# Reading a Nanobody Interface, One Substitution at a Time

The target is an AgmX/PglI C-terminal domain-containing protein from Xanthomonadaceae; the chain used here may be one domain of it.

Target sequence: MTAFILLALQLATAPVSFEQAKVLADSYEASLSPSAKLALVKTQGGALGAAFEKCGSLAESPIKPFTVVAHVSEIGATDQTWLSGNSSLAQCVQRKLSTATFPANGGRSFYTSYEFTFEP

The binder is a nanobody, numbered sequentially along its chain rather than by an antibody scheme.

Starting design: EVQLQASGGGFVQPGGSLRLSCAASGSISSKYFVGWFRQAPGKEREFVSAISGGGLGVSYYADSVKGRFTISRDNSKNTVYLQMNSLRAEDTATYYCAPLNGDYPNDDPDYWGQGTQVTVSS

A model of the two together, with the target as the first chain:
């Protein structure tokens, strides 16, 4: 890659908003076979259990729904997250989910989302 | 180890409703999510919805059922419910409940049990 090609690639990497990240997550998840989606949800379930064990004491009734979107790197590490919501619970859960690891996706990064609702 | 048993299936017309039950043999740890899964003939098993077995009652849904299905629990009965509204033909399947974050082999009938049949047909 020449210096001009590297510069062009850097200019093309504009910041991703929550809305853009959510669209990318929905697209990725829709592309998955049922077995791949099941494997994704199993990994998310482990991360969710750990997050809510740590963060659950911050909940205040009524608990408002929130969404975390994650970017997962080529090696399966969560390296960026976006939050839709502003409660202390939501922020705590976002921080815990930022440490989640996933099985490598054939050396490809991806977006995925966690959409949380709560019993009344 | 907690054992889970699904029931409550039946025949219903499109647009109708059913409530499925998942009875647990004992208390469900706050670290476990109880999941609903379904399998239509000739298709792979897929995730439907999950709820925390304790704690806050955190709910999670597959995109295909959001807004139509509601998962809930009654800890006094050690039972998780799936309220299915606005049912469609594509919801026809055998429904199973199992731990979401447990180890579940795809084809082990002793692990998944018999499930409960939901049929949506005019």
């Amino acid at each position: 890659m020449t210096a001009f090609i590297l510069l062009a690639l850097q200019l093309a990497t504009a910041p991703v908003s929550f809305e853009q990240a959510k669209v990318l997550a929905d697209s990725y998840e829709a592309s998955l076979s049922p077995s791949a989606k099941l494997a994704l949800v199993k990994t998310q379930g482990g991360a969710l259990g750990a997050a809510f064990e740590k963060c659950g004491s911050l909940a205040e009734s009524p608990i408002k729904p929130f969404t975390v979107v994650a970017h997962v790197s080529e090696i399966g590490a969560t390296d960026q997250t976006w939050l839709s919501g502003n409660s202390s619970l939501a922020q705590c859960v976002q921080r815990k989910l930022s440490t989640a690891t996933f099985p490598a996706n054939g050396g490809r990064s991806f977006y995925t989302s966690y959409e949380f609702t709560f019993e009344p | 180890e907690v054992q889970l048993q699904a029931s409550g299936g039946g025949f219903v017309q499109p647009g109708g409703s059913l409530r499925l039950s998942c009875a647990a043999s004992g208390s469900i740890s706050s670290k476990y999510f109880v999941g609903w899964f379904r399998q239509a003939p000739g298709k792979e098993r897929e995730f439907v919805s999950a709820i925390s077995g304790g704690g806050l009652g955190v709910s999670y849904y597959a995109d295909s059922v959001k807004g139509r299905f509601t998962i809930s629990r009654d800890n006094s009965k050690n039972t998780v419910y799936l309220q299915m509204n606005s049912l469609r033909a594509e919801d026809t399947a055998t429904y199973y409940c199992a731990p979401l974050n447990g180890d579940y082999p795809n084809d082990d009938p002793d692990y998944w049990g018999q499930g409960t049949q939901v049929t949506v047909s005019s």

Everything below, complexes and effects alike, comes from a structure prediction model; nobody has measured binding.

In the starting model, the nanobody lies across a target helix and a neighboring strand. From CDR2, the binder's Leu56 reaches a nonpolar patch formed by the target's Phe52, Gly56, Ala59, Leu89 and Phe118. The binder's Val58 packs nearby, and its Ser59 pairs backbone to backbone with the target's Thr117. In CDR1, the binder's Lys31 faces the target's Glu53, while Phe33 rests on the target's Leu48 and Gly49. In CDR3, the binder's Leu100 packs on the target's Val41 and Gly45, close to the target's Lys42. Framework residues contribute too, notably the binder's Tyr60, which hydrogen-bonds to the target's Gln44.

Each candidate changes the template, meaning the best design so far, and replaces it only if it ranks better. Try guessing each effect before reading on.

## 1. Lys31→Tyr

This CDR1 substitution replaces a lysine that packs on the target's Glu53 and forms a salt bridge with it.

The candidate is predicted to destabilize the complex strongly, so the template stays as it was. The model gives Tyr31 no dependable position, leaving its contacts unreadable. A likely reason is the lost charge: tyrosine cannot replace lysine's attraction to an acidic residue.

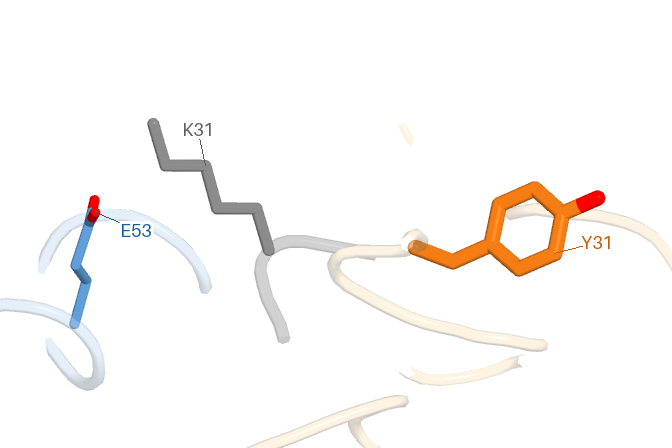
Close-up of Lys31→Tyr near the target's Glu53, with the old side chain in gray, the new one in orange and the target in blue. Dashes in these pictures mark polar contacts in a single prediction; the text follows the consensus of the predictions, so the two can differ.

## 2. Leu56→Ile

Leu56, in CDR2, packs on the target's Phe52, Gly56, Ala59, Leu89 and Phe118. The substitution keeps the side chain nonpolar and the same size, but moves its branch point closer to the backbone.

Here the modelled interface improves greatly, and Ile56 enters the template. The new side chain keeps most of the old contacts, giving up the target's Gly56 and gaining its Ile63. The branched shape probably suits this greasy patch better. Elsewhere, the binder's Lys31 still packs on the target's Glu53, but their salt bridge is no longer seen.

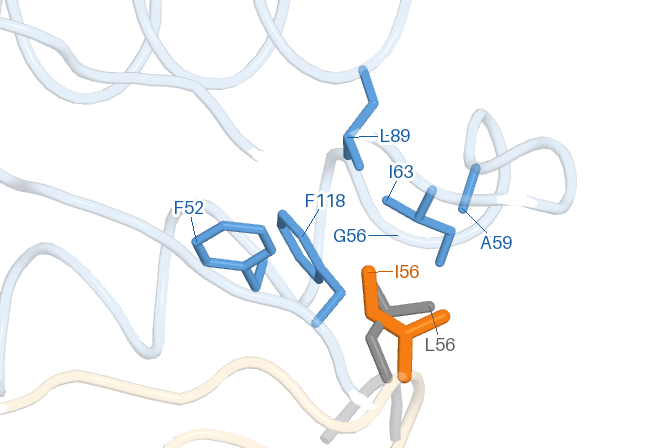
Close-up of Leu56→Ile with the target's Phe52, Gly56, Ala59, Ile63, Leu89 and Phe118.

## 3. Lys31→Phe with Asn106→Asp

Two substitutions arrive together. Lys31 packs on the target's Glu53; Asn106, in CDR3, sits at the edge of the target's Leu38 and Lys42.

Predicted binding is weaker, and the template is kept. Asp106 does form a salt bridge with the target's Lys42, as opposite charges would allow, but Phe31 finds no lasting partner on the target. The loss of lysine's positive charge near Glu53 may outweigh the new bridge, though this pair alone cannot separate the two effects.

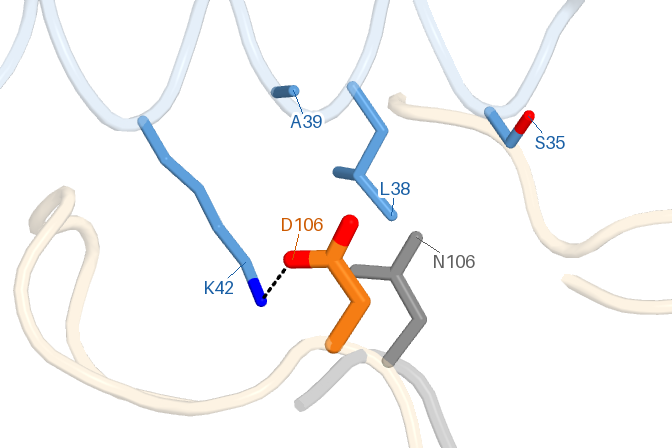
Close-up of Asn106→Asp with the target's Ser35, Leu38, Ala39 and Lys42.

## 4. Ser59→Gly

The binder's Ser59, in CDR2, pairs through its backbone with the backbone of the target's Thr117. Glycine removes the side chain but could, in principle, keep that pairing.

The predicted effect is strongly negative, and the template does not change. The backbone pairing does survive, so its loss is not the explanation. Contacts disappear elsewhere: the binder's Glu44 no longer hydrogen-bonds to the target's Ser35, and the binder's Tyr60 leaves the target's Leu48. Glycine's extra flexibility may loosen this stretch.

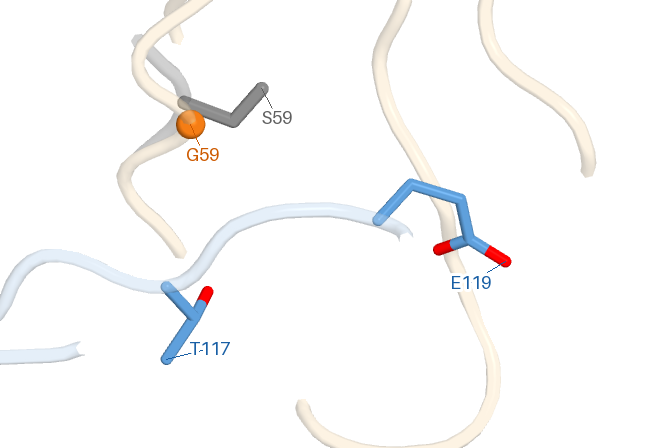
Close-up of Ser59→Gly with the target's Thr117 and Glu119.

## 5. Lys31→Tyr, on the current template

The substitution from the first candidate returns, now alongside Ile56. In this template Lys31 packs on the target's Glu53 without a salt bridge.

Affinity is again expected to fall sharply, and the template keeps its lysine. Tyr31 makes no stable contact with the target. As before, an uncharged ring is probably a poor substitute for a positive charge beside Glu53.

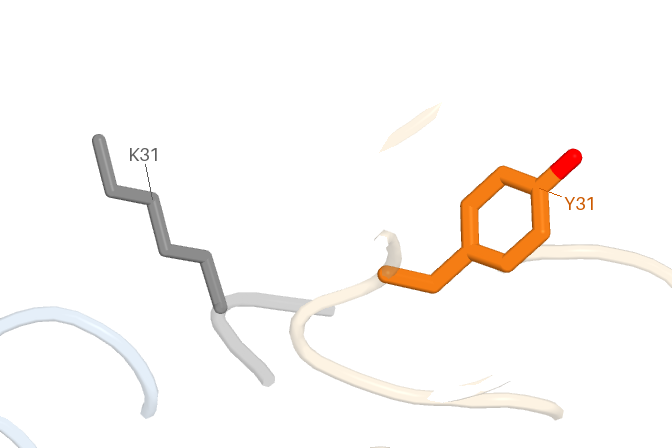
Close-up of Lys31→Tyr, with no target residue near enough to be drawn.

## 6. Ile56→Ala

Ile56 packs on the target's Phe52, Ala59, Ile63, Leu89 and Phe118. Alanine is also nonpolar, but much smaller.

The candidate is predicted to be far less stable in complex, and Ile56 remains in the template. The model cannot place Ala56 with confidence. Alanine is probably too short to fill the space among these nonpolar target residues.

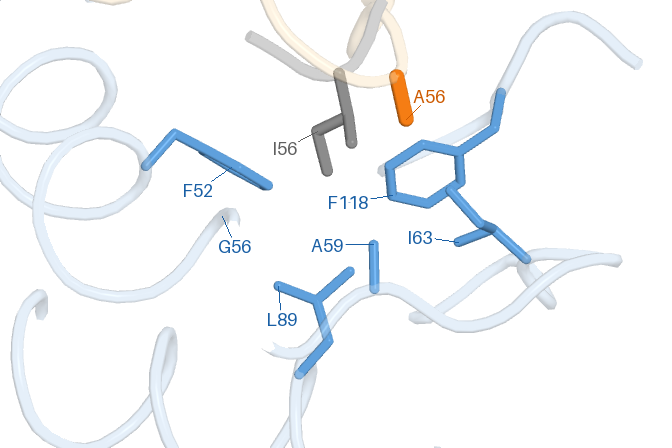
Close-up of Ile56→Ala with the target's Phe52, Gly56, Ala59, Ile63, Leu89 and Phe118.

## 7. Asn101→Thr with Gly102→Pro

Both substitutions fall in CDR3, where the binder's Asn101 and Gly102 each make only marginal contact with the target's Lys42.

Together they are predicted to stabilize the complex, and both join the template. Thr101 remains a marginal neighbor, now of the target's Lys42 and Gly46, while Pro102 packs on the target's Lys42 and Thr43. The binder's Phe33 also gains contact with the target's Phe52. Proline's added nonpolar surface and stiffness may help, but the pair was not tested apart.

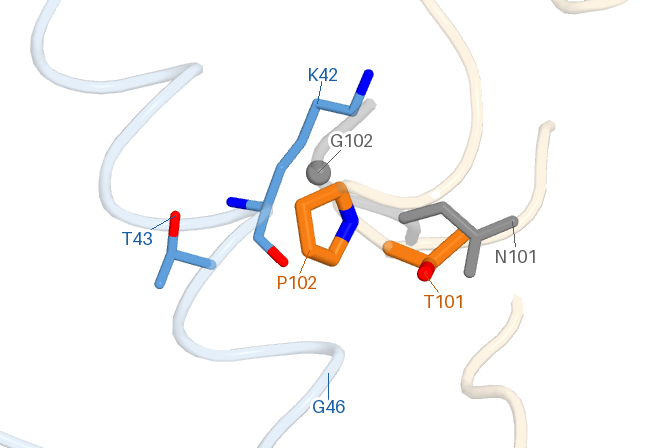
Close-up of Asn101→Thr and Gly102→Pro with the target's Lys42, Thr43 and Gly46.

## 8. Asn106→Asp

This substitution now appears alone. In the current template, the binder's Asn106 hydrogen-bonds to the target's Lys42.

Predicted affinity is essentially unchanged, so the template retains asparagine. Asp106 trades the hydrogen bond for a salt bridge with the same lysine. One polar interaction has probably just replaced another, with little net gain.

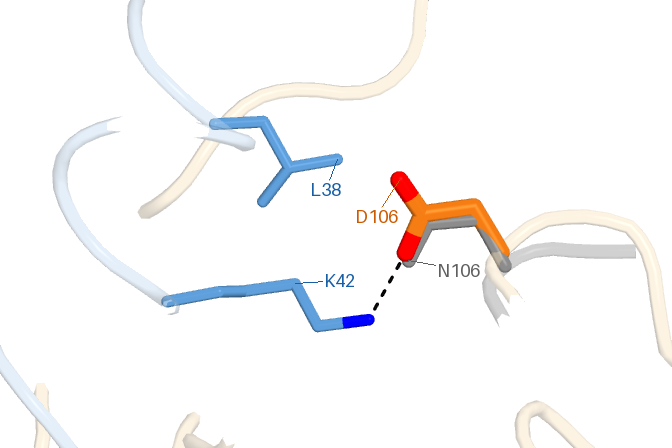
Close-up of Asn106→Asp with the target's Leu38 and Lys42.

## 9. Tyr111→Arg

Tyr111, near the end of CDR3, packs on the target's Lys42. Arginine would bring a positive charge toward that lysine.

The model sees no meaningful difference in binding, and the template keeps tyrosine. Arg111 holds no stable contact with the target, plausibly because like charges repel. Elsewhere, the binder's Tyr60 gains the target's Phe116 while Pro102 gives up the target's Thr43, which may partly balance out.

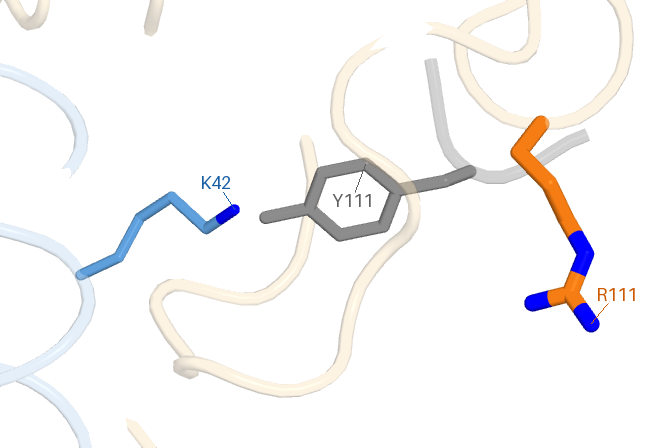
Close-up of Tyr111→Arg with the target's Lys42.

## 10. Ile51→Leu with Tyr104→Gln

The binder's Ile51, in CDR2, packs on the target's Glu119. Tyr104, in CDR3, uses its backbone to hydrogen-bond to the target's Lys42.

The modelled interface deteriorates badly, and neither substitution is carried forward. Leu51 loses steady contact with the target, whereas Gln104 keeps the backbone hydrogen bond. Farther away, the binder's Phe33 leaves the target's Phe52, Ile56 leaves Leu89, and Tyr60 loses its hydrogen bond to Gln44. These contacts do not show which substitution is responsible.

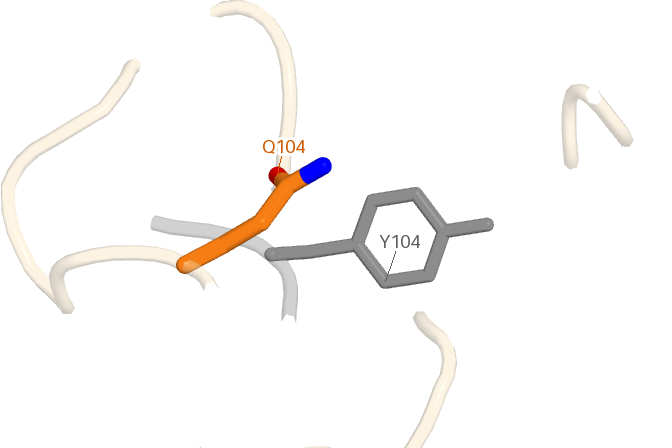
Close-up of Tyr104→Gln, with no target residue near enough to be drawn.

## 11. Leu100→Gly

Leu100, in CDR3, packs on the target's Val41, Lys42 and Gly45. Glycine removes its entire side chain.

A large loss of affinity is expected, and the template retains Leu100. No trustworthy position emerges for Gly100. The simplest inference is that the nonpolar leucine side chain is needed to cover this part of the helix.

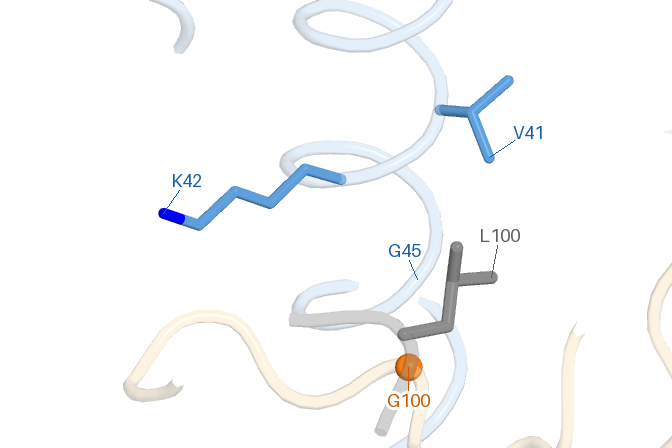
Close-up of Leu100→Gly with the target's Val41, Lys42 and Gly45.

## 12. Gly57→Ile with Leu100→Arg

The binder's Gly57, in CDR2, pairs backbone to backbone with the target's Glu119. Leu100 again starts out packed on the target's Val41, Lys42 and Gly45.

This pair is predicted to weaken binding severely, leaving the template as it was. The model places neither new residue reliably. Arginine gives up leucine's purely nonpolar character and adds a positive charge near the target's Lys42, a probable handicap. Any separate contribution from Ile57 remains unknown.

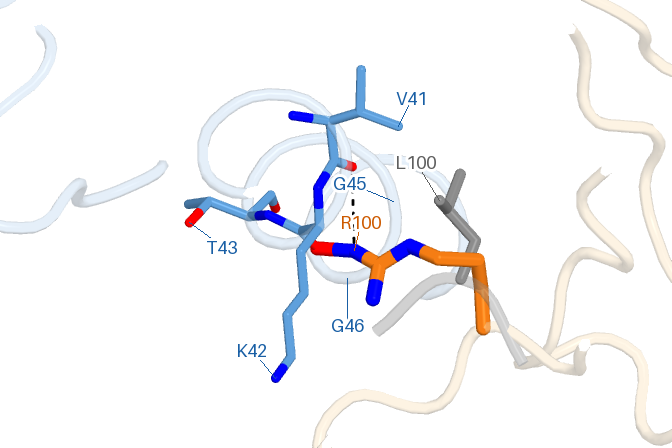
Close-up of Leu100→Arg with the target's Val41, Lys42, Thr43, Gly45 and Gly46.

## 13. Phe33→His with Tyr111→His

Phe33, in CDR1, packs on the target's Leu48, Gly49 and Phe52. Tyr111 packs on the target's Lys42.

The complex is predicted to be strongly destabilized, and both original residues stay in the template. Neither histidine is placed with confidence. Because Tyr111→Arg made almost no difference, suspicion falls on position 33, where histidine is more polar than phenylalanine. That remains an inference, since histidine was never tried alone at either position.

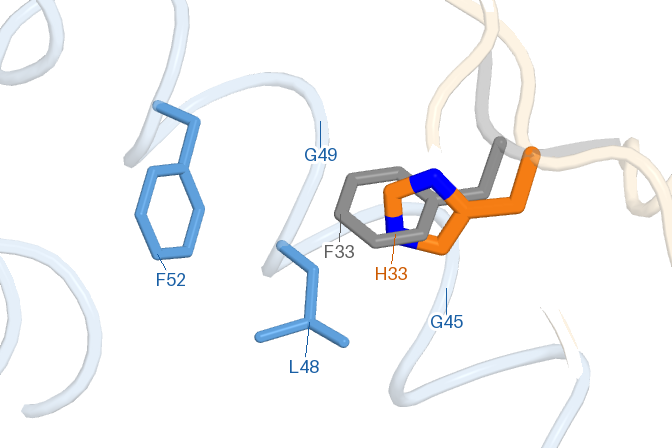
Close-up of Phe33→His with the target's Gly45, Leu48, Gly49 and Phe52.

## 14. Ser59→Arg

Position 59 returns with a long, positively charged side chain in place of serine. In the template, Ser59 contributes its backbone pairing with the target's Thr117.

Predicted binding is stronger, and Arg59 enters the template. The backbone pairing persists, and the new side chain also packs on the target's Glu119, where opposite charges probably help. The binder's Tyr60 gains contacts with the target's Val41 and Phe116.

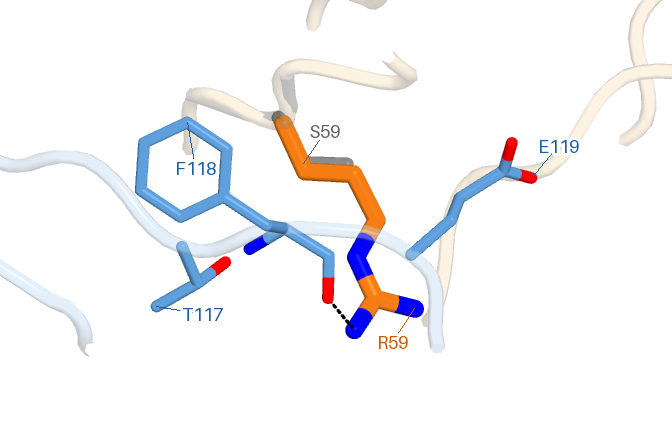
Close-up of Ser59→Arg with the target's Thr117, Phe118 and Glu119.

## 15. Tyr104→Trp

Tyr104 meets the target's Lys42 through a backbone hydrogen bond. Tryptophan is also aromatic, but bulkier.

Affinity is predicted to drop markedly, and the template keeps Tyr104. The backbone hydrogen bond remains, but the binder's Ser30 loses its hydrogen bond to the target's Glu53, and Ile56 leaves the target's Gly56 and Leu89. Tryptophan's extra bulk may disturb the fit, although the contacts do not establish how.

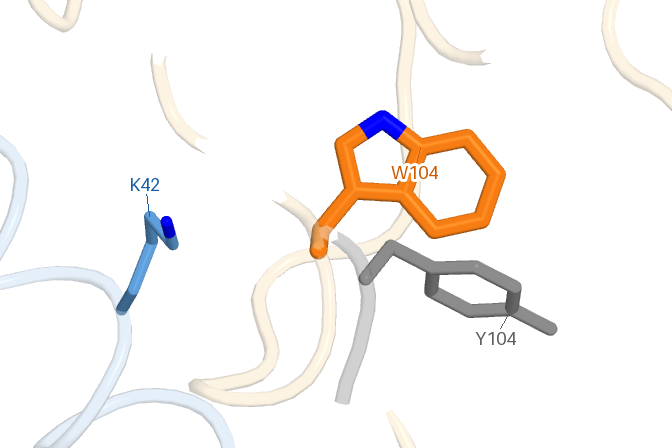
Close-up of Tyr104→Trp with the target's Lys42.

## 16. Tyr104→Gln

Now glutamine is tried at position 104 by itself, replacing the aromatic ring with a smaller polar chain. The starting contact is again the backbone hydrogen bond to the target's Lys42.

The predicted effect is negative, and the template is unchanged. That hydrogen bond persists here too. Other contacts vanish: the binder's Ser30 with the target's Glu53, Phe33 with Phe52, and Tyr60 with Val41. Losing the ring may matter, but the local contact does not explain the result.

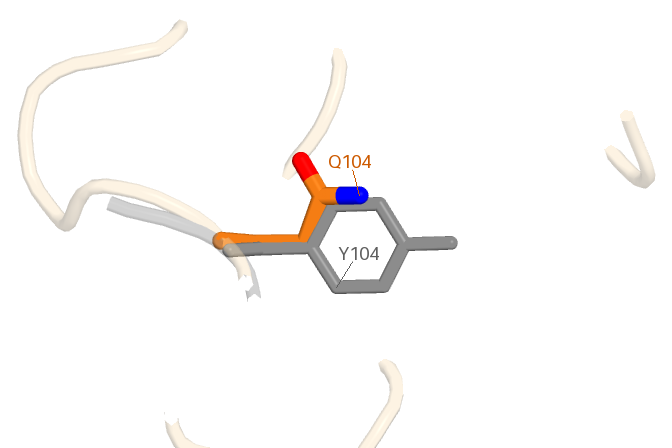
Close-up of Tyr104→Gln, with no target residue near enough to be drawn.

## 17. Val58→Thr

Val58, in CDR2, packs on the target's Phe52 and Phe118. Threonine is similar in size but carries a polar hydroxyl group.

The candidate is expected to bind much more weakly, and the template keeps valine. Thr58 touches the target's Phe116 and Phe118 but loses Phe52. The binder's Ile51 and Gly57 also lose their contacts with the target's Glu119. A polar group is probably unwelcome among these aromatic rings.

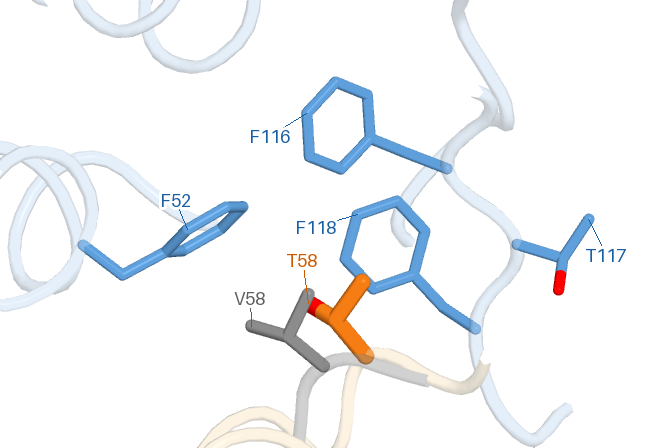
Close-up of Val58→Thr with the target's Phe52, Phe116, Thr117 and Phe118.

## The best design

The best design is the candidate carrying Ser59→Arg, together with the earlier Leu56→Ile, Asn101→Thr and Gly102→Pro. It is predicted to bind far more strongly than the starting design, with a confidently modelled interface.

Final design: EVQLQASGGGFVQPGGSLRLSCAASGSISSKYFVGWFRQAPGKEREFVSAISGGGIGVRYYADSVKGRFTISRDNSKNTVYLQMNSLRAEDTATYYCAPLTPDYPNDDPDYWGQGTQVTVSS

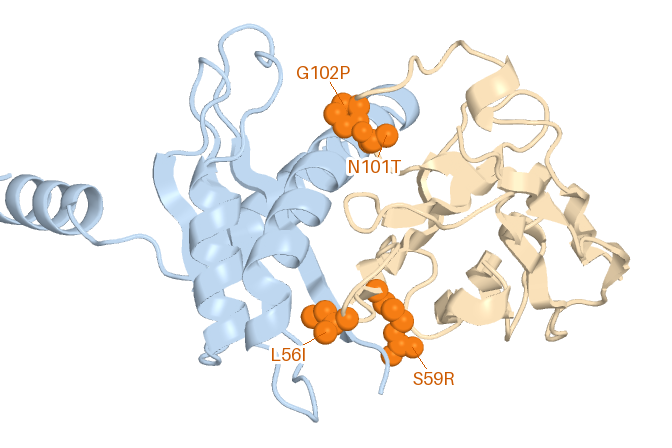
The whole final complex, with the target in pale blue, the binder in pale orange and the side chains that differ from the start as orange spheres.

## What this target wants from a binder

The predictions favor a nonpolar CDR2 core. At binder position 56, isoleucine is preferred to leucine, and alanine fares badly against the patch around the target's Phe52 and Phe118. At position 58, valine is favored over threonine. Position 59 favors arginine, which can reach the target's Glu119, over serine, with glycine the poorest of the three.

In CDR3, position 100 calls for leucine: glycine alone fails, and arginine fails alongside a second change. Threonine at 101 and proline at 102 are favored as a pair, with their shares unknown. Tyrosine is preferred at 104, for reasons the contacts leave open. Positions 106 and 111 look more forgiving, since aspartate and arginine, respectively, change little there.

In CDR1, lysine at 31 is favored near the target's Glu53, and neither aromatic replacement helps. Phenylalanine at 33 is probably worth keeping, though its replacement was tested only in a pair. The binder's Tyr60 makes many modelled contacts but was never varied, so its importance is untested.

The predictions therefore advise against shrinking or adding polarity to the nonpolar core, and against giving up positive charge near the target's Glu53. They also show that keeping a backbone hydrogen bond does not make a substitution safe.